# Antibody substitutions against UPF0235 protein COX92_01455

The target is the bacterial UPF0235 protein COX92_01455: MKIFVRVKPKAKEEKVEKIDDINFNVQVRALPEKGKANRAVIRALADYFNIGQSNIQIVSGSKSKLKIIEITKR

Starting antibody Fv (heavy chain HC and light chain LC, each numbered sequentially): VH: QVQLQQPGAELVKPGASVKLSCKASGYDFDQYAIHWVKQRPGHGLEWIGEIFPGTGKTNYNEKIQKKATLTADKSSSTAFMQLSSLTSEDSAVYYCARPIDFSVLDVWGAGTTVTVSS VL: DILLTQSPAILSVSPGERVSFSCRASQSVKKDLHWYQQRTNGSPRLLIKYANQLLSGIPSRFSGSGSGTDFTLSINSVESEDIANYYCQQTQKLPLTFGSGTKLEIK

A model of the two together, with the target as the first chain:
């Protein structure tokens, strides 16, 4: 399943918000550098979907505020 | 300085197409979406859609008739909106804008006035 | 789609008066409601994000409040430079939507 994730780094709190079935807003505390925000996004989505982080892959947009993310169902 | 540059005016005939440009400067073009917003004279603001140049993903406003095709050229840091099959209802100012947080629009172009005349 | 209804369509006030702009959403947008100013012949200018967060460089006479479906933008002492149209925008769901706008006039 592919989803589209808008990311806000350097936020005061971490939150995952569903906009529709395939669009999500994710805010993380991590700085937007050296993959820190990307790892925090994966962790936040893993917690949100209640799945392991290995089931979540950024397939496009690693340096973008919009990421295309593949989620493997369990 | 984050800036979005748009041409000031386009005069087009009914039934034709026009391609509007939005040249970004002062930031990494691939990191942010470009949104497009329509404003008819005496009317409010209508969201047309967005493109993420870094991924190529587009989202369009499905409530309105699709007239727009959004593209981006990374090498020139320019976003484009092509409007097709123009009618008088397409006469408007068209803004491009860049978001700051998710889809909150903090940087706006000056807008392109499209006039569709018979 | 989430409809944003702004009322009144026109506010006419004297300089120095307090003015409030109303924006009502057809369903909850939580705090994902933002306010823009647009002067005649100008581009929209972001004033407030997330209901109540004033942008840097915006005068402190502007403030915002609300959550869910009912939101208010306020100017505690109107100045002549505040003559503009004011729009709310929601970002909770796609498509993004704007309110119909409220025009501020000075008597």
């Amino acid at each position: 399943m592919k989803i589209f994730v808008r990311v806000k780094p350097k936020a005061k709190e971490e939150k995952v918000e569903k906009i529709d079935d395939i669009n999500f807003n994710v805010q993380v505390r991590a700085l937007p550098e050296k993959g820190k925000a990307n790892r925090a996004v994966i962790r936040a989505l893993a917690d949100y979907f209640n799945i392991g982080q290995s089931n979540i892959q950024i397939v496009s947009g690693s340096k973008s505020k919009l990421k295309i993310i593949e989620i493997t169902k369990r | 300085q984050v800036q979005l540059q748009q041409p000031g005016a386009e005069l087009v005939k009914p039934g034709a197409s026009v391609k509007l440009s939005c040249k970004a400067s002062g930031y990494d073009f691939d990191q942010y979406a470009i949104h497009w917003v329509k404003q008819r004279p005496g009317h409010g603001l209508e969201w047309i859609g967005e493109i993420f140049p870094g991924t190529g993903k587009t989202n369009y406003n499905e409530k309105i008739q699709k007239k727009a095709t959004l593209t981006a050229d990374k090498s020139s840091s320019t976003a484009f909106m092509q409007l097709s099959s123009l009618t008088s209802e397409d006469s408007a100012v068209y803004y491009c804008a860049r978001p700051i947080d998710f889809s909150v629009l903090d940087v706006w172009g000056a807008g392109t006035t499209v006039t569709v005349s018979s | 789609d989430i409809l944003l209804t702004q009322s009144p369509a026109i506010l006419s006030v004297s300089p120095g008066e307090r003015v409030s702009f109303s924006c009502r959403a057809s369903q909850s947008v939580k705090k994902d409601l933002h306010w823009y100013q647009q002067r005649t012949n100008g581009s929209p200018r972001l004033l407030i994000k997330y209901a109540n967060q004033l942008l840097s460089g915006i005068p402190s006479r502007f403030s915002g409040s609300g959550s869910g479906t009912d939101f208010t933008l306020s100017i505690n002492s109107v100045e002549s430079e505040d003559i503009a149209n004011y729009y709310c925008q929601q970002t909770q769901k796609l498509p993004l939507t704007f309110g119909s706008g409220t025009k501020l006039e000075i008597k």

All structures and outcomes here come from computational prediction, not measurement, and real binding may differ.

## HC Gln31Trp + LC Gln92Glu

HC Gln31Trp + LC Gln92Glu gives a large predicted loss, and the antibody can no longer be placed reliably. In the starting design, our first template, HC Gln31 makes a backbone-to-backbone hydrogen bond with target Lys65, and LC Gln92 hydrogen-bonds to target Glu17. Glutamate may repel that acidic partner, and tryptophan may crowd the Lys65 loop, but their effects cannot be separated.

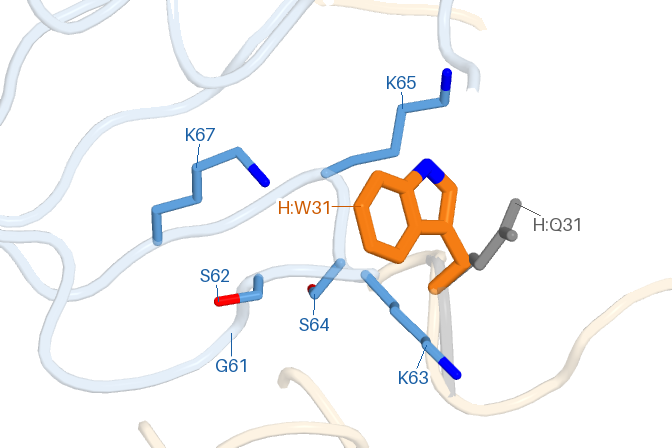
HC Gln31Trp overlaid on the template pose near Lys63, Ser64 and Lys65, with the old side chain gray, the new one orange and target residues blue. Each close-up shows one of several predicted models, with close polar atoms joined by dashes; the text counts only contacts that most of the models share.

## HC Phe52Leu + HC Phe102Leu

With HC Phe52Leu + HC Phe102Leu, the modelled interaction gets much weaker and the binding position becomes uncertain. HC Phe52 rests against the target's Arg6 and Leu66, while HC Phe102 covers its strand residues Arg6, Val7, Lys8, Asn25 and Val26. Leucine is hydrophobic too, but probably cannot replace the broad, flat faces of these rings.

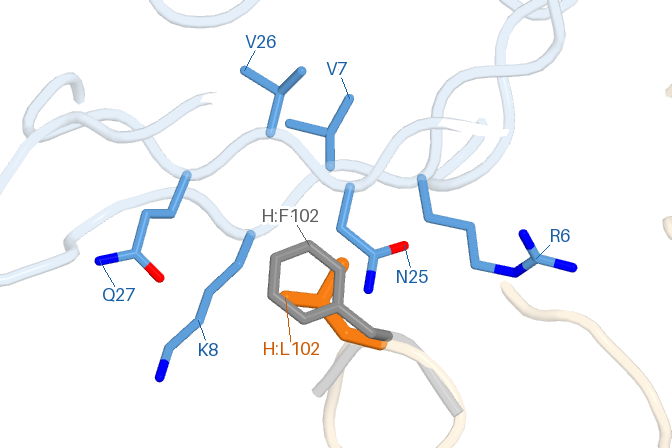
HC Phe102Leu superposed on the template pose beside target Arg6, Val7, Lys8, Asn25 and Val26.

## HC Tyr32Trp

Predicted affinity increases with HC Tyr32Trp, and this design becomes the template. Both rings lie against target Lys65, and the larger indole may cover more of the lysine's hydrocarbon stem. LC Lys93 also gains a hydrogen bond to the backbone of target Ile19, so the benefit need not be purely local.

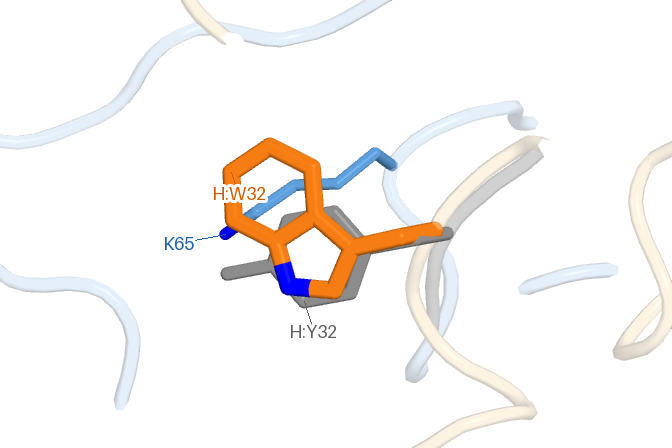
HC Tyr32Trp with target Lys65.

## HC Thr55Ser + HC Ser103Gly

HC Thr55Ser + HC Ser103Gly is computed to be strongly unfavorable, leaving no dependable model of the complex. Serine lacks the methyl group of HC Thr55, a residue that contacts target Ile68. HC Ser103 only grazes target Arg6, but glycine could loosen the CDR-H3 loop right beside HC Phe102. Either change could be responsible.

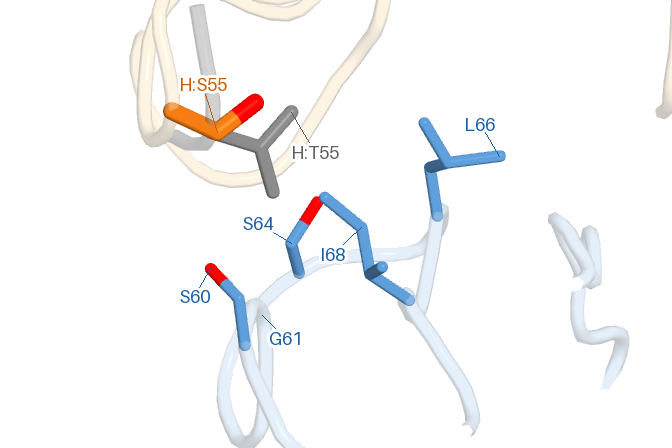
HC Thr55Ser overlaid on the template pose near target Ser60, Leu66 and Ile68.

## HC Phe52Tyr + LC Asp32Lys

For HC Phe52Tyr + LC Asp32Lys, predicted affinity decreases sharply, with no reliable docking. Tyrosine adds a hydroxyl to the ring that meets target Arg6 and Leu66. LC Asp32 sits near target Glu17, a like charge, so lysine would seem a natural fit. The template's contacts do not explain this loss.

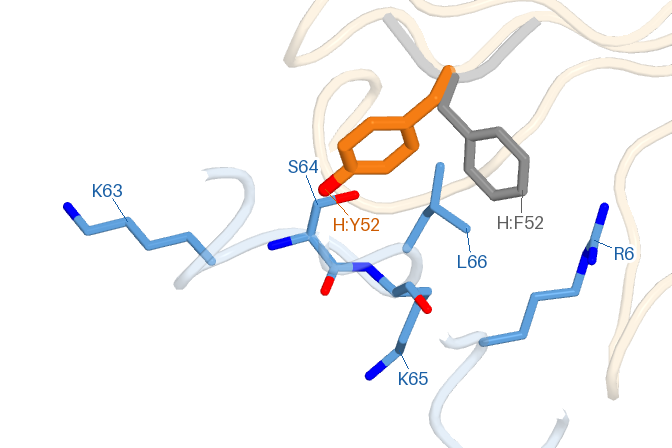
HC Phe52Tyr superposed on the template pose near target Arg6, Lys65 and Leu66.

## HC Lys57Phe + LC Asp32Tyr + LC Lys93Glu

The design with HC Lys57Phe + LC Asp32Tyr + LC Lys93Glu is far inferior by the score, and its placement is unresolved. HC Lys57 lies against target Phe4 and Leu66, and LC Lys93 bonds to the target's Ile19 backbone. Glutamate cannot donate a hydrogen bond as lysine does, which may outweigh removing the LC Asp32 charge near target Glu17. Either new ring might also fit poorly.

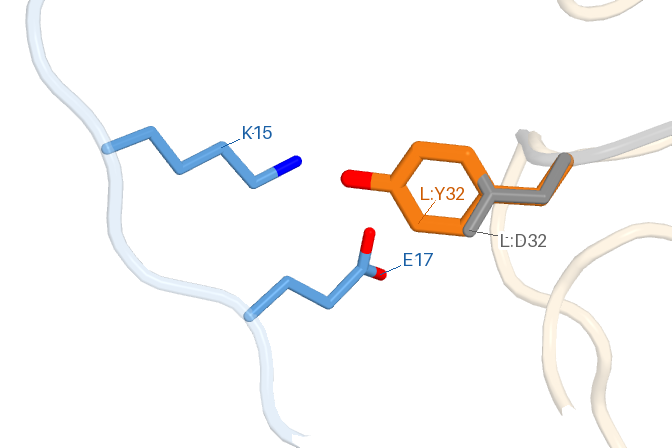
LC Asp32Tyr overlaid on the template pose near target Lys15 and Glu17.

## HC Asp30Leu + HC Phe102Leu + LC Lys30Arg

A large predicted loss follows HC Asp30Leu + HC Phe102Leu + LC Lys30Arg, again without a trustworthy binding position. In the template, HC Asp30 only brushes target Ser64, and LC Lys30 is at the margin of target Glu17. HC Phe102 has far more contact to lose, making its replacement the likeliest cause.

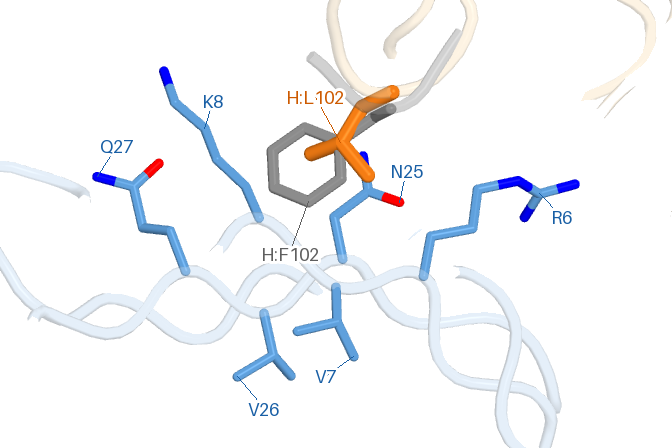
HC Phe102Leu superposed on the template pose at target Arg6, Val7, Lys8 and Asn25.

## HC Phe52Glu + HC Phe102Tyr

HC Phe52Glu + HC Phe102Tyr makes the modelled interaction much weaker and the complex ill-defined. Glutamate could in principle pair with target Arg6, but it gives up a ring and brings charge toward target Leu66. Tyrosine keeps the ring at HC 102, though its hydroxyl may lack room against the target's strands.

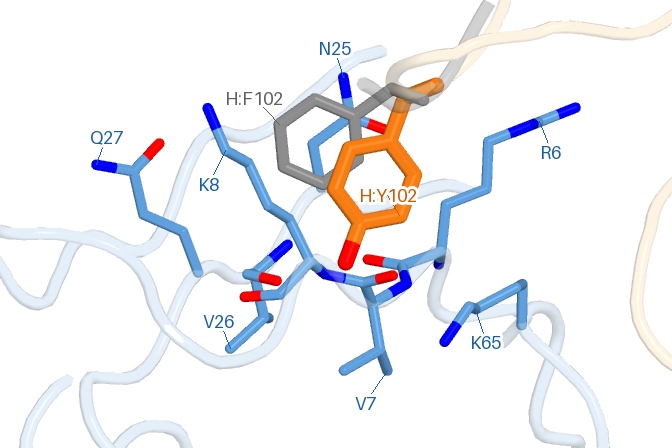
HC Phe102Tyr overlaid on the template pose near target Arg6, Val7, Lys8 and Val26.

## HC Phe102Leu

On its own, HC Phe102Leu sharply decreases predicted affinity, and the model cannot settle on a placement. This substitution is therefore enough for a loss like those of both earlier designs containing it. The phenyl ring spanning target Arg6, Val7, Lys8, Asn25 and Val26 appears to be an anchor whose shape matters.

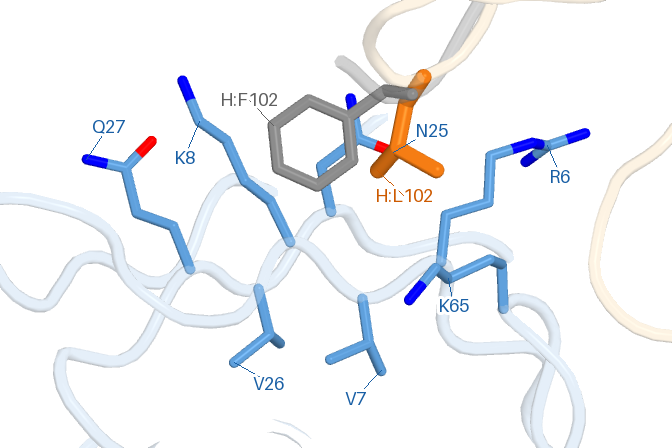
HC Phe102Leu superposed on the template pose among target Arg6, Lys8, Val26 and Lys65.

## HC Phe52Trp + HC Lys57His

HC Phe52Trp + HC Lys57His brings a large predicted gain, and both substitutions enter the template. HC Trp52 keeps the contacts with target Arg6 and Leu66 and now reaches Lys65 too. A broad indole suits arginine and lysine, offering both nonpolar surface and possible cation–π attraction. HC His57 retains the contacts with target Phe4 and Leu66, and a mostly neutral ring may suit them better than lysine. The credit belongs to the pair.

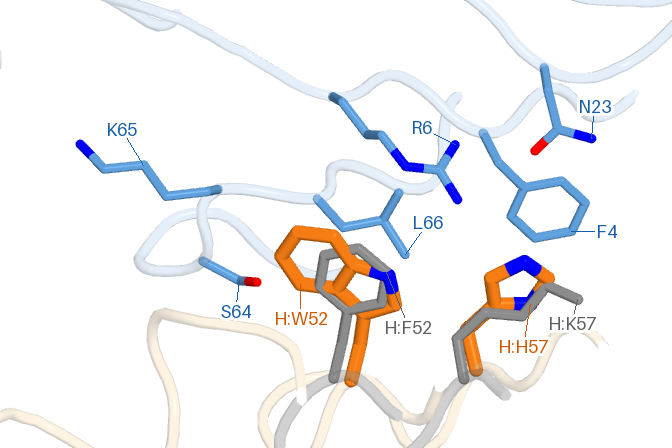
HC Phe52Trp + HC Lys57His with target Phe4, Arg6, Lys65 and Leu66.

## HC Thr55Asn

HC Thr55Asn is computed to be unfavorable. Threonine sits against target Ile68, whereas asparagine only skims Ser60, Leu66 and Ile68, suggesting that a polar amide fits this largely nonpolar spot poorly. Across the interface, LC Leu94 gains contact with target Ile19, but the hydrogen bonds from LC Gln92 to target Glu17 and from LC Lys93 to target Ile19 disappear.

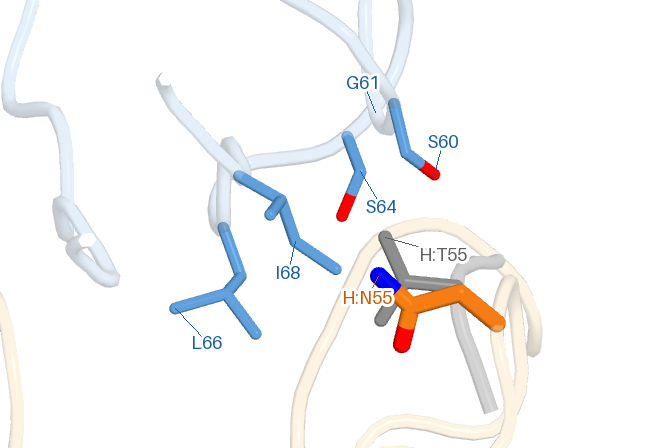
HC Thr55Asn with target Ser60, Leu66 and Ile68.

## HC Gln31Gly

The modelled interaction gets weaker with HC Gln31Gly. The backbone hydrogen bond to target Lys65 survives, so the contacts do not account for the drop. One possibility is that glycine's flexibility makes the CDR-H1 loop less well ordered.

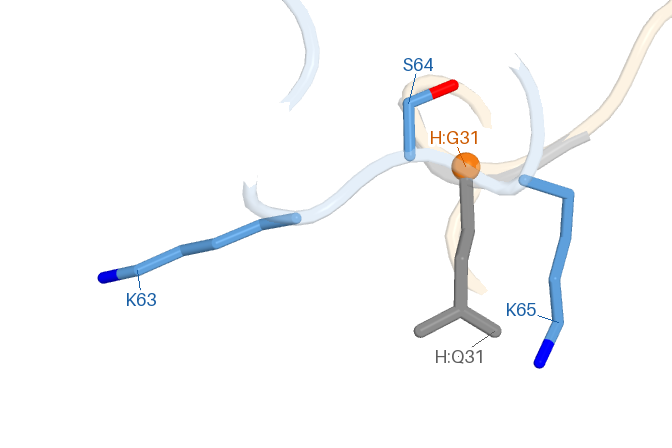
HC Gln31Gly with target Lys63, Ser64 and Lys65.

## HC Trp32Leu + HC Thr55Val + LC Asn52Ser

HC Trp32Leu + HC Thr55Val + LC Asn52Ser is superior by the score, and all three are carried forward. HC Leu32 still lies against target Lys65, so that contact needs no ring. HC Val55 keeps threonine's branched shape but swaps its hydroxyl for a methyl, plausibly a better match for target Ile68. LC 52 has no persistent target contact before or after.

Elsewhere, LC Leu94 picks up target Ile19, while LC Lys93 loses its bond to that residue's backbone. HC Asp101 stops nestling against target Lys8 but keeps their salt bridge. No single substitution can claim the improvement.

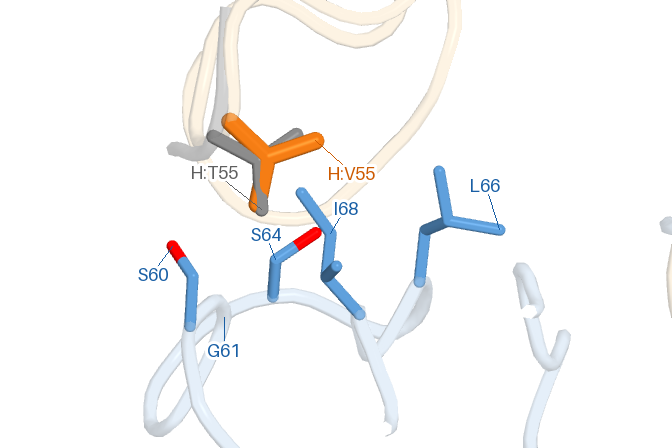
HC Thr55Val with target Ser60, Leu66 and Ile68.

## HC Asp30Gln

HC Asp30Gln leaves predicted affinity essentially unchanged, so the template stays. Aspartate's glancing contact with target Ser64 gives way to glutamine resting against target Lys63, and HC Asp101 again fits closely against target Lys8. Extra contact does not necessarily make a better design.

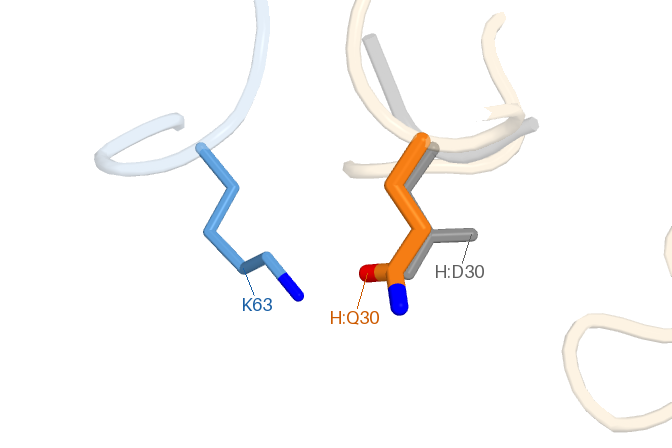
HC Asp30Gln with target Lys63.

## HC Leu32Ile + LC Asp32Phe + LC Leu94Trp

With HC Leu32Ile + LC Asp32Phe + LC Leu94Trp comes a large predicted loss and an uncertain binding position. Isoleucine changes the branching of the side chain against target Lys65, and phenylalanine replaces the charge near target Glu17 with bulk. Tryptophan may be too big where LC Leu94 meets target Ile19 and Asn23, though any of the three could contribute.

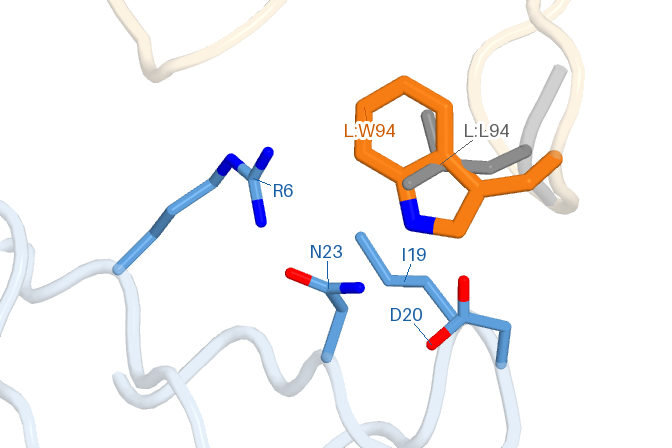
LC Leu94Trp overlaid on the template pose near target Ile19, Asp20 and Asn23.

## HC Asp101Asn + HC Phe102His

HC Asp101Asn + HC Phe102His is computed to be strongly unfavorable. HC Asn101 trades the salt bridge to target Lys8 for a hydrogen bond to target Lys65. HC His102 still touches target Arg6 and hydrogen-bonds to the Val7 backbone, but loses the packing with Val7, Lys8, Asn25 and Val26. The new hydrogen bonds apparently cannot replace a charge pair and broad nonpolar contact.

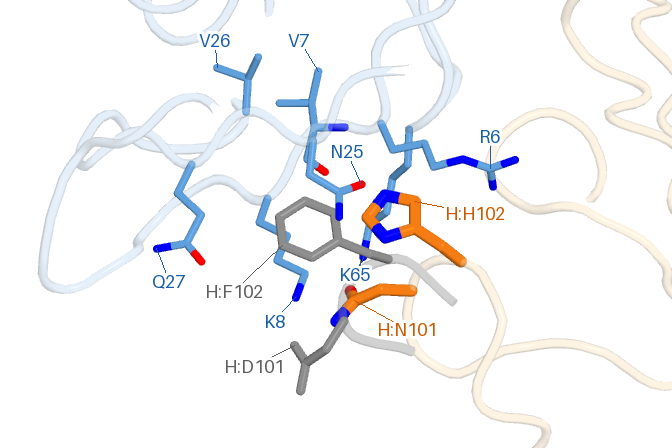
HC Asp101Asn + HC Phe102His with target Arg6, Val7, Lys8 and Lys65.

## What the target wants from a binder

The best design carries HC Tyr32Leu + HC Phe52Trp + HC Thr55Val + HC Lys57His + LC Asn52Ser. It is far superior to the start by the score, and its interface is predicted with confidence.

Final sequence: VH: QVQLQQPGAELVKPGASVKLSCKASGYDFDQLAIHWVKQRPGHGLEWIGEIWPGVGHTNYNEKIQKKATLTADKSSSTAFMQLSSLTSEDSAVYYCARPIDFSVLDVWGAGTTVTVSS VL: DILLTQSPAILSVSPGERVSFSCRASQSVKKDLHWYQQRTNGSPRLLIKYASQLLSGIPSRFSGSGSGTDFTLSINSVESEDIANYYCQQTQKLPLTFGSGTKLEIK

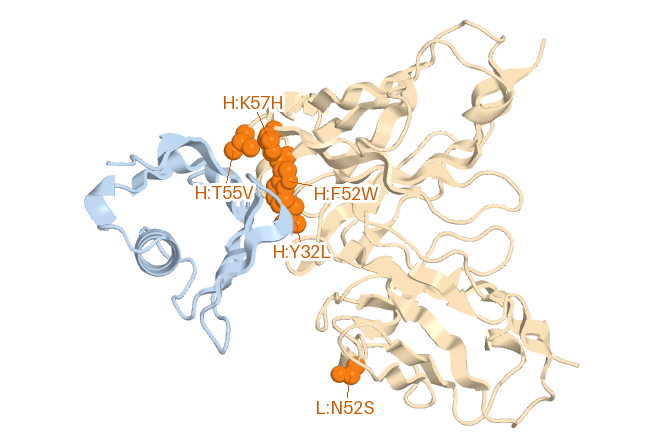
The whole final complex, with the target pale blue, the antibody pale orange and side chains that differ from the start as orange spheres.

The predictions favor aromatic rings on either side of target Arg6: HC Phe102 across the target's strands, and HC Trp52 reaching its Lys65 and Leu66. Around these, they favor histidine at HC 57 against target Phe4 and Leu66, a small branched hydrophobe at HC 55 against target Ile68, and nonpolar surface at HC 32 against target Lys65. LC Leu94 covers target Ile19 and Asn23.

The best model also pairs charges: HC Glu50 with target Arg6, HC Asp101 with target Lys8, and LC Lys30 with target Glu17. Hydrogen bonds link HC Gln31 and LC Lys93 to the target backbone at Lys65 and Lys18, respectively, and HC Asn59 to target Asn23.

The predictions argue most clearly against leucine at HC 102, and also against asparagine at HC 55 and glycine at HC 31. Other replacements of HC Phe102, neutralizing HC Asp101 and enlarging LC Leu94 fare badly but appear only in combinations. So does every replacement of LC Asp32, leaving it unknown whether relieving its like-charge contact with target Glu17 would help.